The binder, an antibody Fv, covers a patch of bacterial thioredoxin made up of a helix, the loop that follows it, a stretch of β-strand and a tryptophan from another loop.

Target sequence: MADNSIPAATDGNFETEVLAASNSKPVMVDFWAEWCRPCHMLAPTVAEIAHDYEGKLKVMKLNVDEAMNSAGRYNIRGIPTLLVFKNGQVVEQIVGAVPKEQITKALDRHVA

Starting design: VH: QVQLQESGPGLVKPSQTLSLTCSFSGFSLNTVEESVGWIRQPSGKGLEWLAYIELFDKKDYNPSLKSRLTISKDTSKNQVSLKITSVTAADTAVYFCARVRSQSLDYWGQGTLVTVSS VL: DIQMTQSTSSLSASVGDRVTITCRASQRGGYGVAWYQQKPGKAVKLLIYYNTELQSGVPSRFSGSGSGTDYTLTISSLQQEDFATYFCQQSSLGSSTFGQGTKLEIK

All structures here are models, and every outcome is a prediction drawn from them rather than a measurement. Binder residues are marked HC (heavy chain) or LC (light chain) and numbered sequentially along each chain, while unmarked residues belong to the target. Each mutant is made from, and compared with, the working design, the best one so far.

## Mutant 1

HC V32Y + LC Y31S, in CDR-H1 and CDR-L1, is disfavored by the calculation. Neither the starting design nor the mutant can be placed reliably on the target, so contacts cannot explain the result.

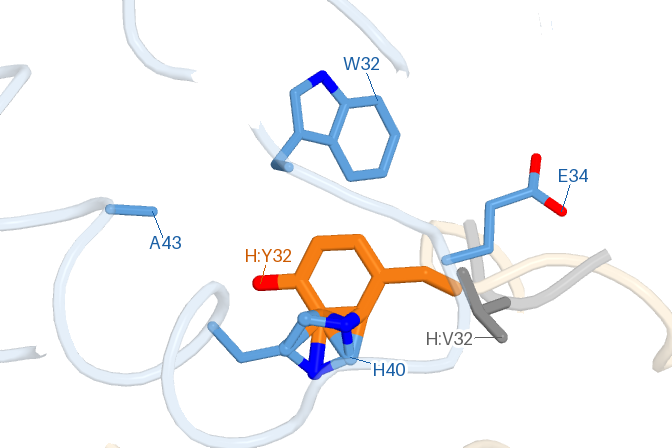
HC V32Y near target Trp32, Glu34, His40 and Ala43, with the old binder laid onto the new pose (old side chain gray, new orange, target residues blue). Only one of the repeated predictions is pictured each time, with dashes for its possible hydrogen bonds; only those that persist from model to model count as bonds in the text.

## Mutant 2

The calculation disfavors HC F56W, which enlarges an aromatic side chain in CDR-H2. The binding mode is uncertain before and after, leaving no structural explanation.

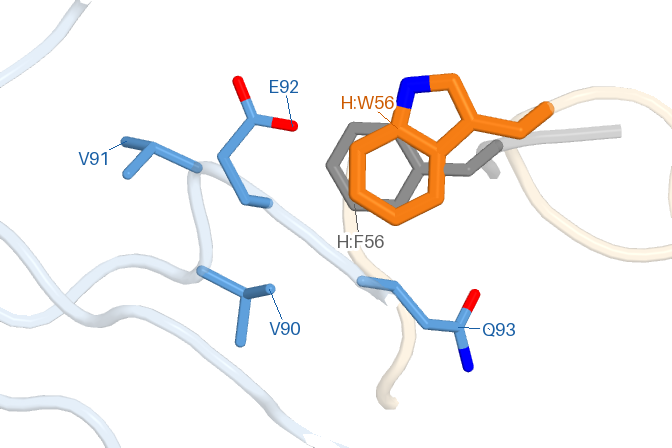
HC F56W beside target Val90, Val91, Glu92 and Gln93.

## Mutant 3

HC K58N, in CDR-H2, is strongly favored and becomes the working design. The model now settles into a well-defined complex, in which HC Asn58 only grazes Gln93 and Val95 on the strand. Such light contact hardly accounts for the gain. Removing a long, positively charged side chain may matter more, since this patch has its own positive charge at Arg77.

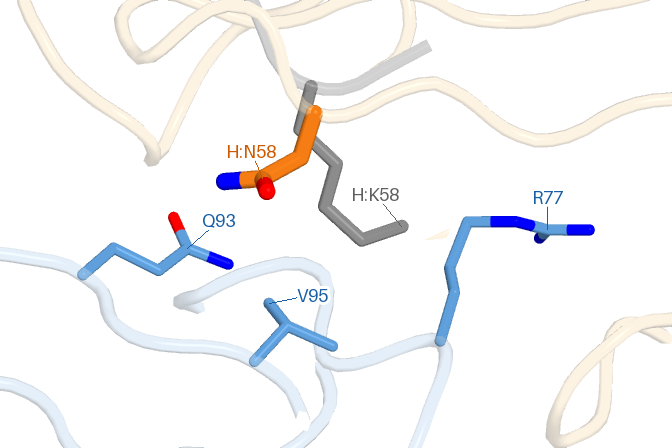
HC K58N with target Arg77, Gln93 and Val95.

## Mutant 4

HC D60R, a charge reversal in CDR-H2, is strongly disfavored. HC Asp60 forms a salt bridge with Arg77, whereas the mutant no longer has a dependable placement on the target. The likely cause is that attraction to Arg77 turns into repulsion.

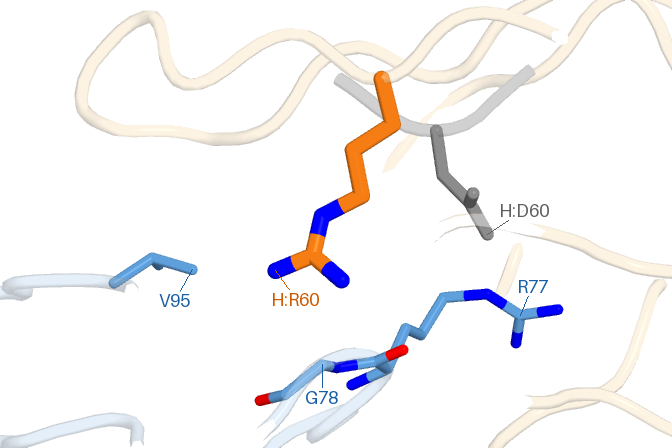
HC D60R with target Arg77, Gly78 and Val95.

## Mutant 5

HC Q103T, in CDR-H3, is heavily disfavored by the calculation. HC Gln103 rests against Gly72 and Asn75, hydrogen-bonds to Asn75 through its own backbone, and also bonds to Arg77 and the Ile76 backbone. Threonine keeps the packing but loses these hydrogen bonds, probably because its short, branched side chain fits the target loop poorly.

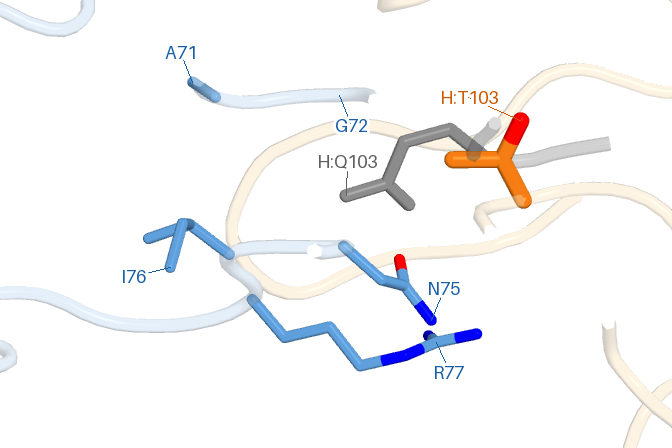
HC Q103T with target Gly72, Asn75, Ile76 and Arg77.

## Mutant 6

The pair HC F56Y + LC Y50K is disfavored. HC Phe56 lies along the strand from Val90 to Gln93, and tyrosine trades the packing against Val90 and Val91 for hydrogen bonds to their backbones. In CDR-L2, LC Tyr50 skims Asn69, Gly72 and Arg73 on the helix, while lysine brushes only Asn69. HC Gln103 also loses its bond to the Ile76 backbone. This mutant alone cannot separate the effects of the edits.

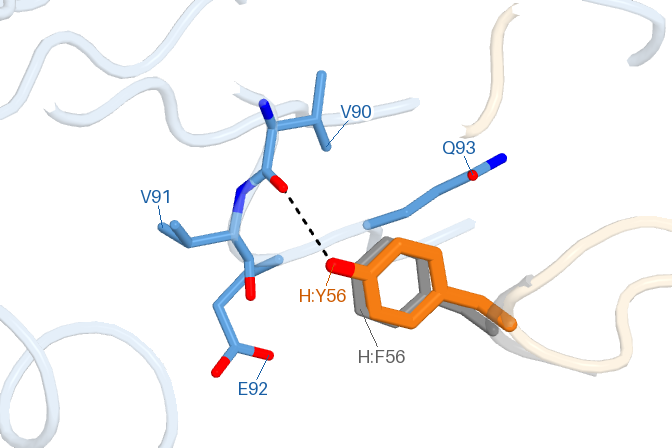
HC F56Y along target Val90, Val91, Glu92 and Gln93.

## Mutant 7

HC V100W, in CDR-H3, is disfavored by a wide margin. Valine makes only slight contact with Asn75, and tryptophan hydrogen-bonds to it. Nearby, however, HC Gln103 gives up its packing and backbone bond with Asn75 and its bond to Ile76, forming new hydrogen bonds to Asn75 and the Gly72 backbone. The bulky ring appears to push its neighbor out of a better arrangement.

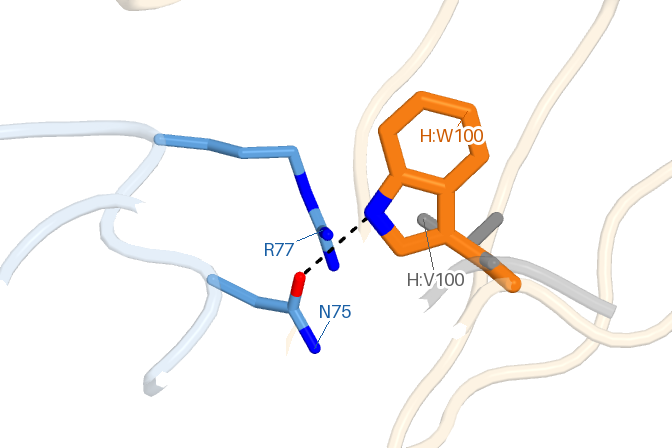
HC V100W with target Asn75 and Arg77.

## Mutant 8

HC S35D + LC L93I is favored, and both edits are carried forward. In CDR-H1, HC Ser35 has no consistent contact, whereas aspartate sits against Asn75 and forms a salt bridge with Arg77. In CDR-L3, LC Ile93 covers the same surface as leucine: Trp35 and the loop from Ile76 to Ile79.

Elsewhere, HC Asn58 gains a hydrogen bond to the Gln93 backbone, and the HC Val100 backbone gains one to Asn75. HC Val32 leaves Tyr74 and Asn75 for Gln93. The new charge pair is a plausible source of the gain, but neither edit is tested alone.

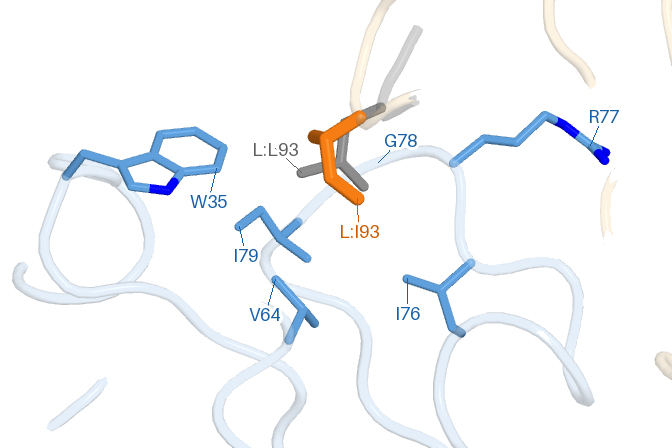
LC L93I with target Trp35, Val64 and Ile76 through Ile79.

## Mutant 9

The calculation strongly disfavors HC Q103Y. Like glutamine, tyrosine contacts Gly72 and hydrogen-bonds to Asn75 and Ile76, and it adds packing against Ala71 and Ile76 and a bond to the Ala71 backbone. However, LC Tyr31 shifts from Ala71 and Gly72 to Val64, and HC Asp60 loses its salt bridge with Arg77. The ring seems to win its contacts at the expense of more valuable ones.

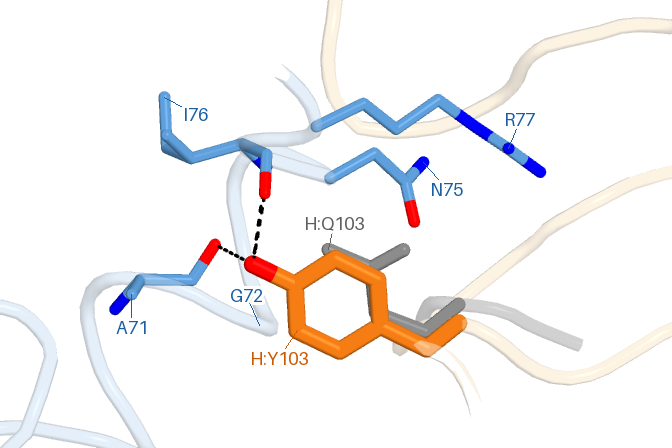
HC Q103Y with target Ala71, Gly72, Asn75, Ile76 and Arg77.

## Mutant 10

On its own, HC F56Y is disfavored. Tyrosine still lies against Val91, Glu92 and Gln93 and adds a hydrogen bond to the Val91 backbone, but it loses phenylalanine's contact with Val90. The bond may not repay the lost nonpolar packing and the cost of taking a hydroxyl out of water.

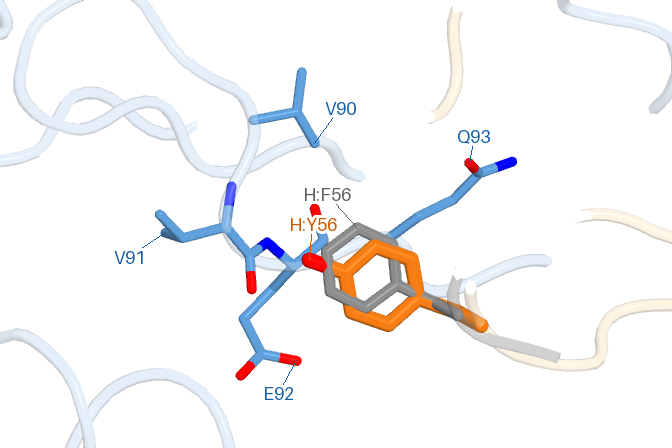
HC F56Y beside target Val90 through Gln93.

## Mutant 11

HC S102Q, in CDR-H3, is about neutral in the calculation and is not kept. Both residues hydrogen-bond to Asn75 through their backbone, which probably explains why the side chain makes little difference.

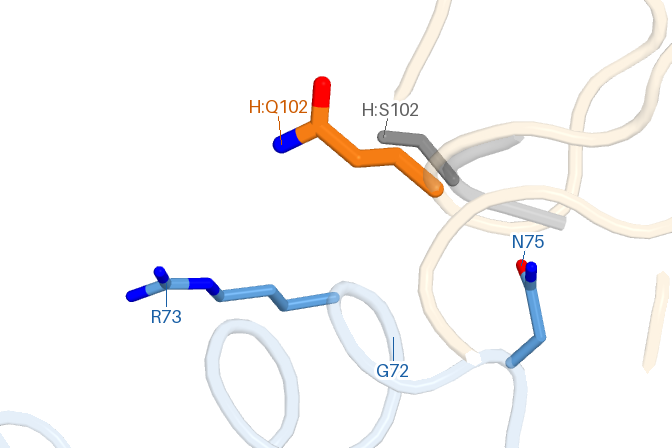
HC S102Q with target Gly72, Arg73 and Asn75.

## Mutant 12

HC E54N, in CDR-H2, is favored and joins the working design. Glutamate only grazes Gln93, while the shorter, neutral asparagine hydrogen-bonds to it. HC Asn58 now packs against Gln93, and HC Val32 moves from there back to Tyr74, regaining its backbone bond to Asn75. HC Asp35 loses its packing against Asn75 and its salt bridge with Arg77. A better fit around Gln93 and Tyr74 apparently outweighs that loss.

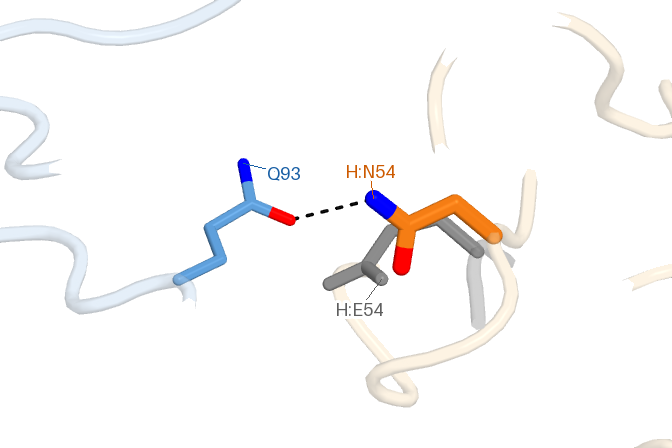
HC E54N with target Gln93.

## Mutant 13

HC V32Y, now tested alone, is disfavored by the calculation. Valine touches Tyr74 and Val90 and bonds to Asn75 through its backbone. Tyrosine extends the packing to Leu83 and Gln93 and bonds to the Tyr74 backbone, while LC Tyr50 gains a bond to the Arg73 backbone. Yet the backbones at HC positions 32, 33 and 100 all release Asn75, which suggests that those hydrogen bonds are worth more than the added contacts.

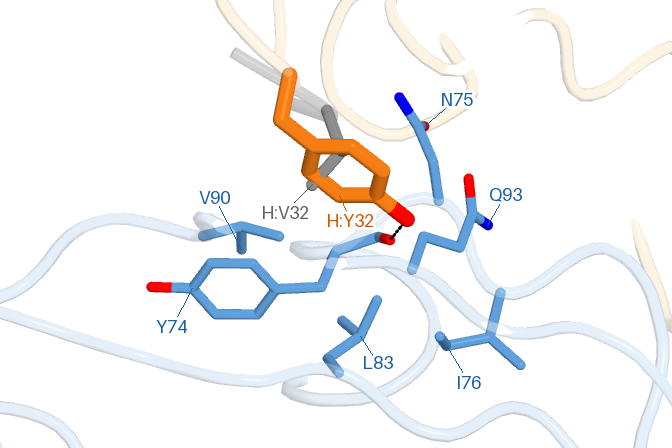
HC V32Y with target Tyr74, Asn75, Leu83, Val90 and Gln93.

## Mutant 14

HC E33D, in CDR-H1, is strongly disfavored. HC Glu33 lies against Arg73 and Tyr74, forms a salt bridge with Arg73 and bonds to Asn75 through its backbone. Aspartate retains only faint contact with Arg73 and Asn75. HC Val32 also loses Tyr74, and both it and HC Val100 lose their backbone bonds to Asn75. Because the charge is unchanged, the shorter reach is the likely cause.

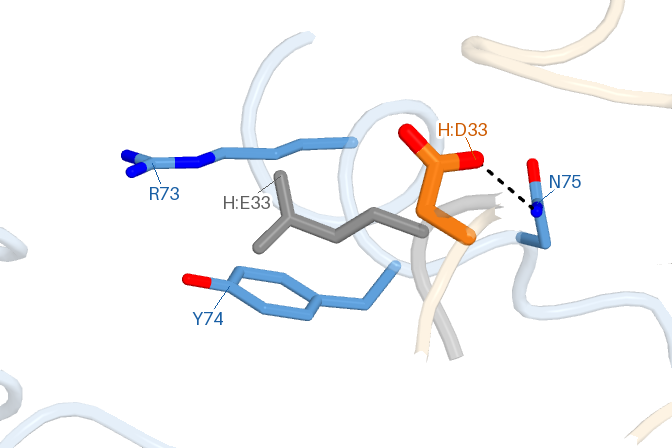
HC E33D with target Arg73, Tyr74 and Asn75.

## Mutant 15

HC F56W + LC Y50E is disfavored. Tryptophan keeps contact with Val91, Glu92 and Gln93 but misses Val90, and HC Asn58 no longer packs against Gln93. LC Glu50 loses the light helix contacts of tyrosine. Neither edit can be singled out, although losing Val90 echoes the behavior of HC Tyr56.

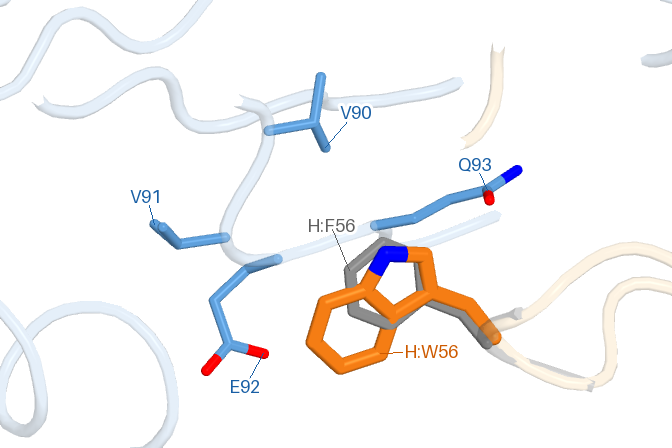
HC F56W along target Val90 through Gln93.

## What the predictions favor

The best design overall is mutant 12, which carries HC S35D + HC E54N + HC K58N + LC L93I. It is strongly favored over the starting design, and its interface is modeled with confidence.

Final design: VH: QVQLQESGPGLVKPSQTLSLTCSFSGFSLNTVEEDVGWIRQPSGKGLEWLAYINLFDNKDYNPSLKSRLTISKDTSKNQVSLKITSVTAADTAVYFCARVRSQSLDYWGQGTLVTVSS VL: DIQMTQSTSSLSASVGDRVTITCRASQRGGYGVAWYQQKPGKAVKLLIYYNTELQSGVPSRFSGSGSGTDYTLTISSLQQEDFATYFCQQSSIGSSTFGQGTKLEIK

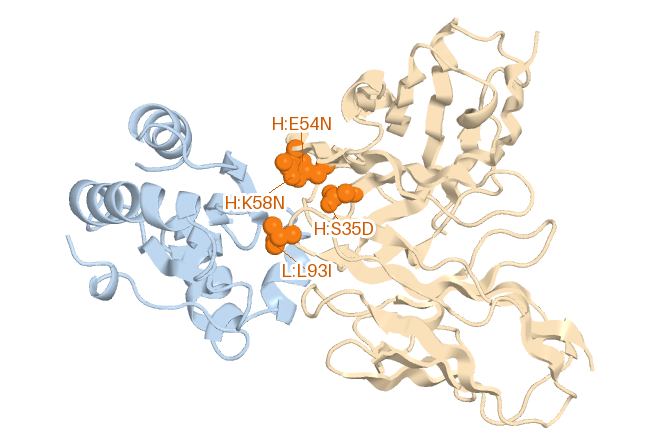
The whole final complex, with the target pale blue, the binder pale orange and side chains that differ from the start as orange spheres.

The predictions favor a binder that surrounds Asn75 with hydrogen bonds, from HC Asp35 and from the backbones of HC Val32, HC Glu33, HC Val100, HC Ser102 and HC Gln103. Glutamine at HC 103 also reaches Ile76 and Arg77. The target's arginines call for acids that can reach them: glutamate at HC 33 for Arg73 and aspartate at HC 60 for Arg77. HC Tyr52 and the LC Gly94 backbone also hold Arg77.

Along the strand, the calculation prefers phenylalanine at HC 56 and short, neutral asparagines at HC 54 and HC 58 beside Gln93. The light chain supplies an aliphatic side chain at LC 93, against Trp35 and the loop, and LC Tyr31 against the helix.

The predictions argue against positive charge at HC 58 or HC 60, shorter side chains at HC 33 or HC 103, and larger aromatic ones at HC 32, HC 56, HC 100 or HC 103. On this surface, new contacts from a bulkier side chain tend not to repay the existing contacts they displace.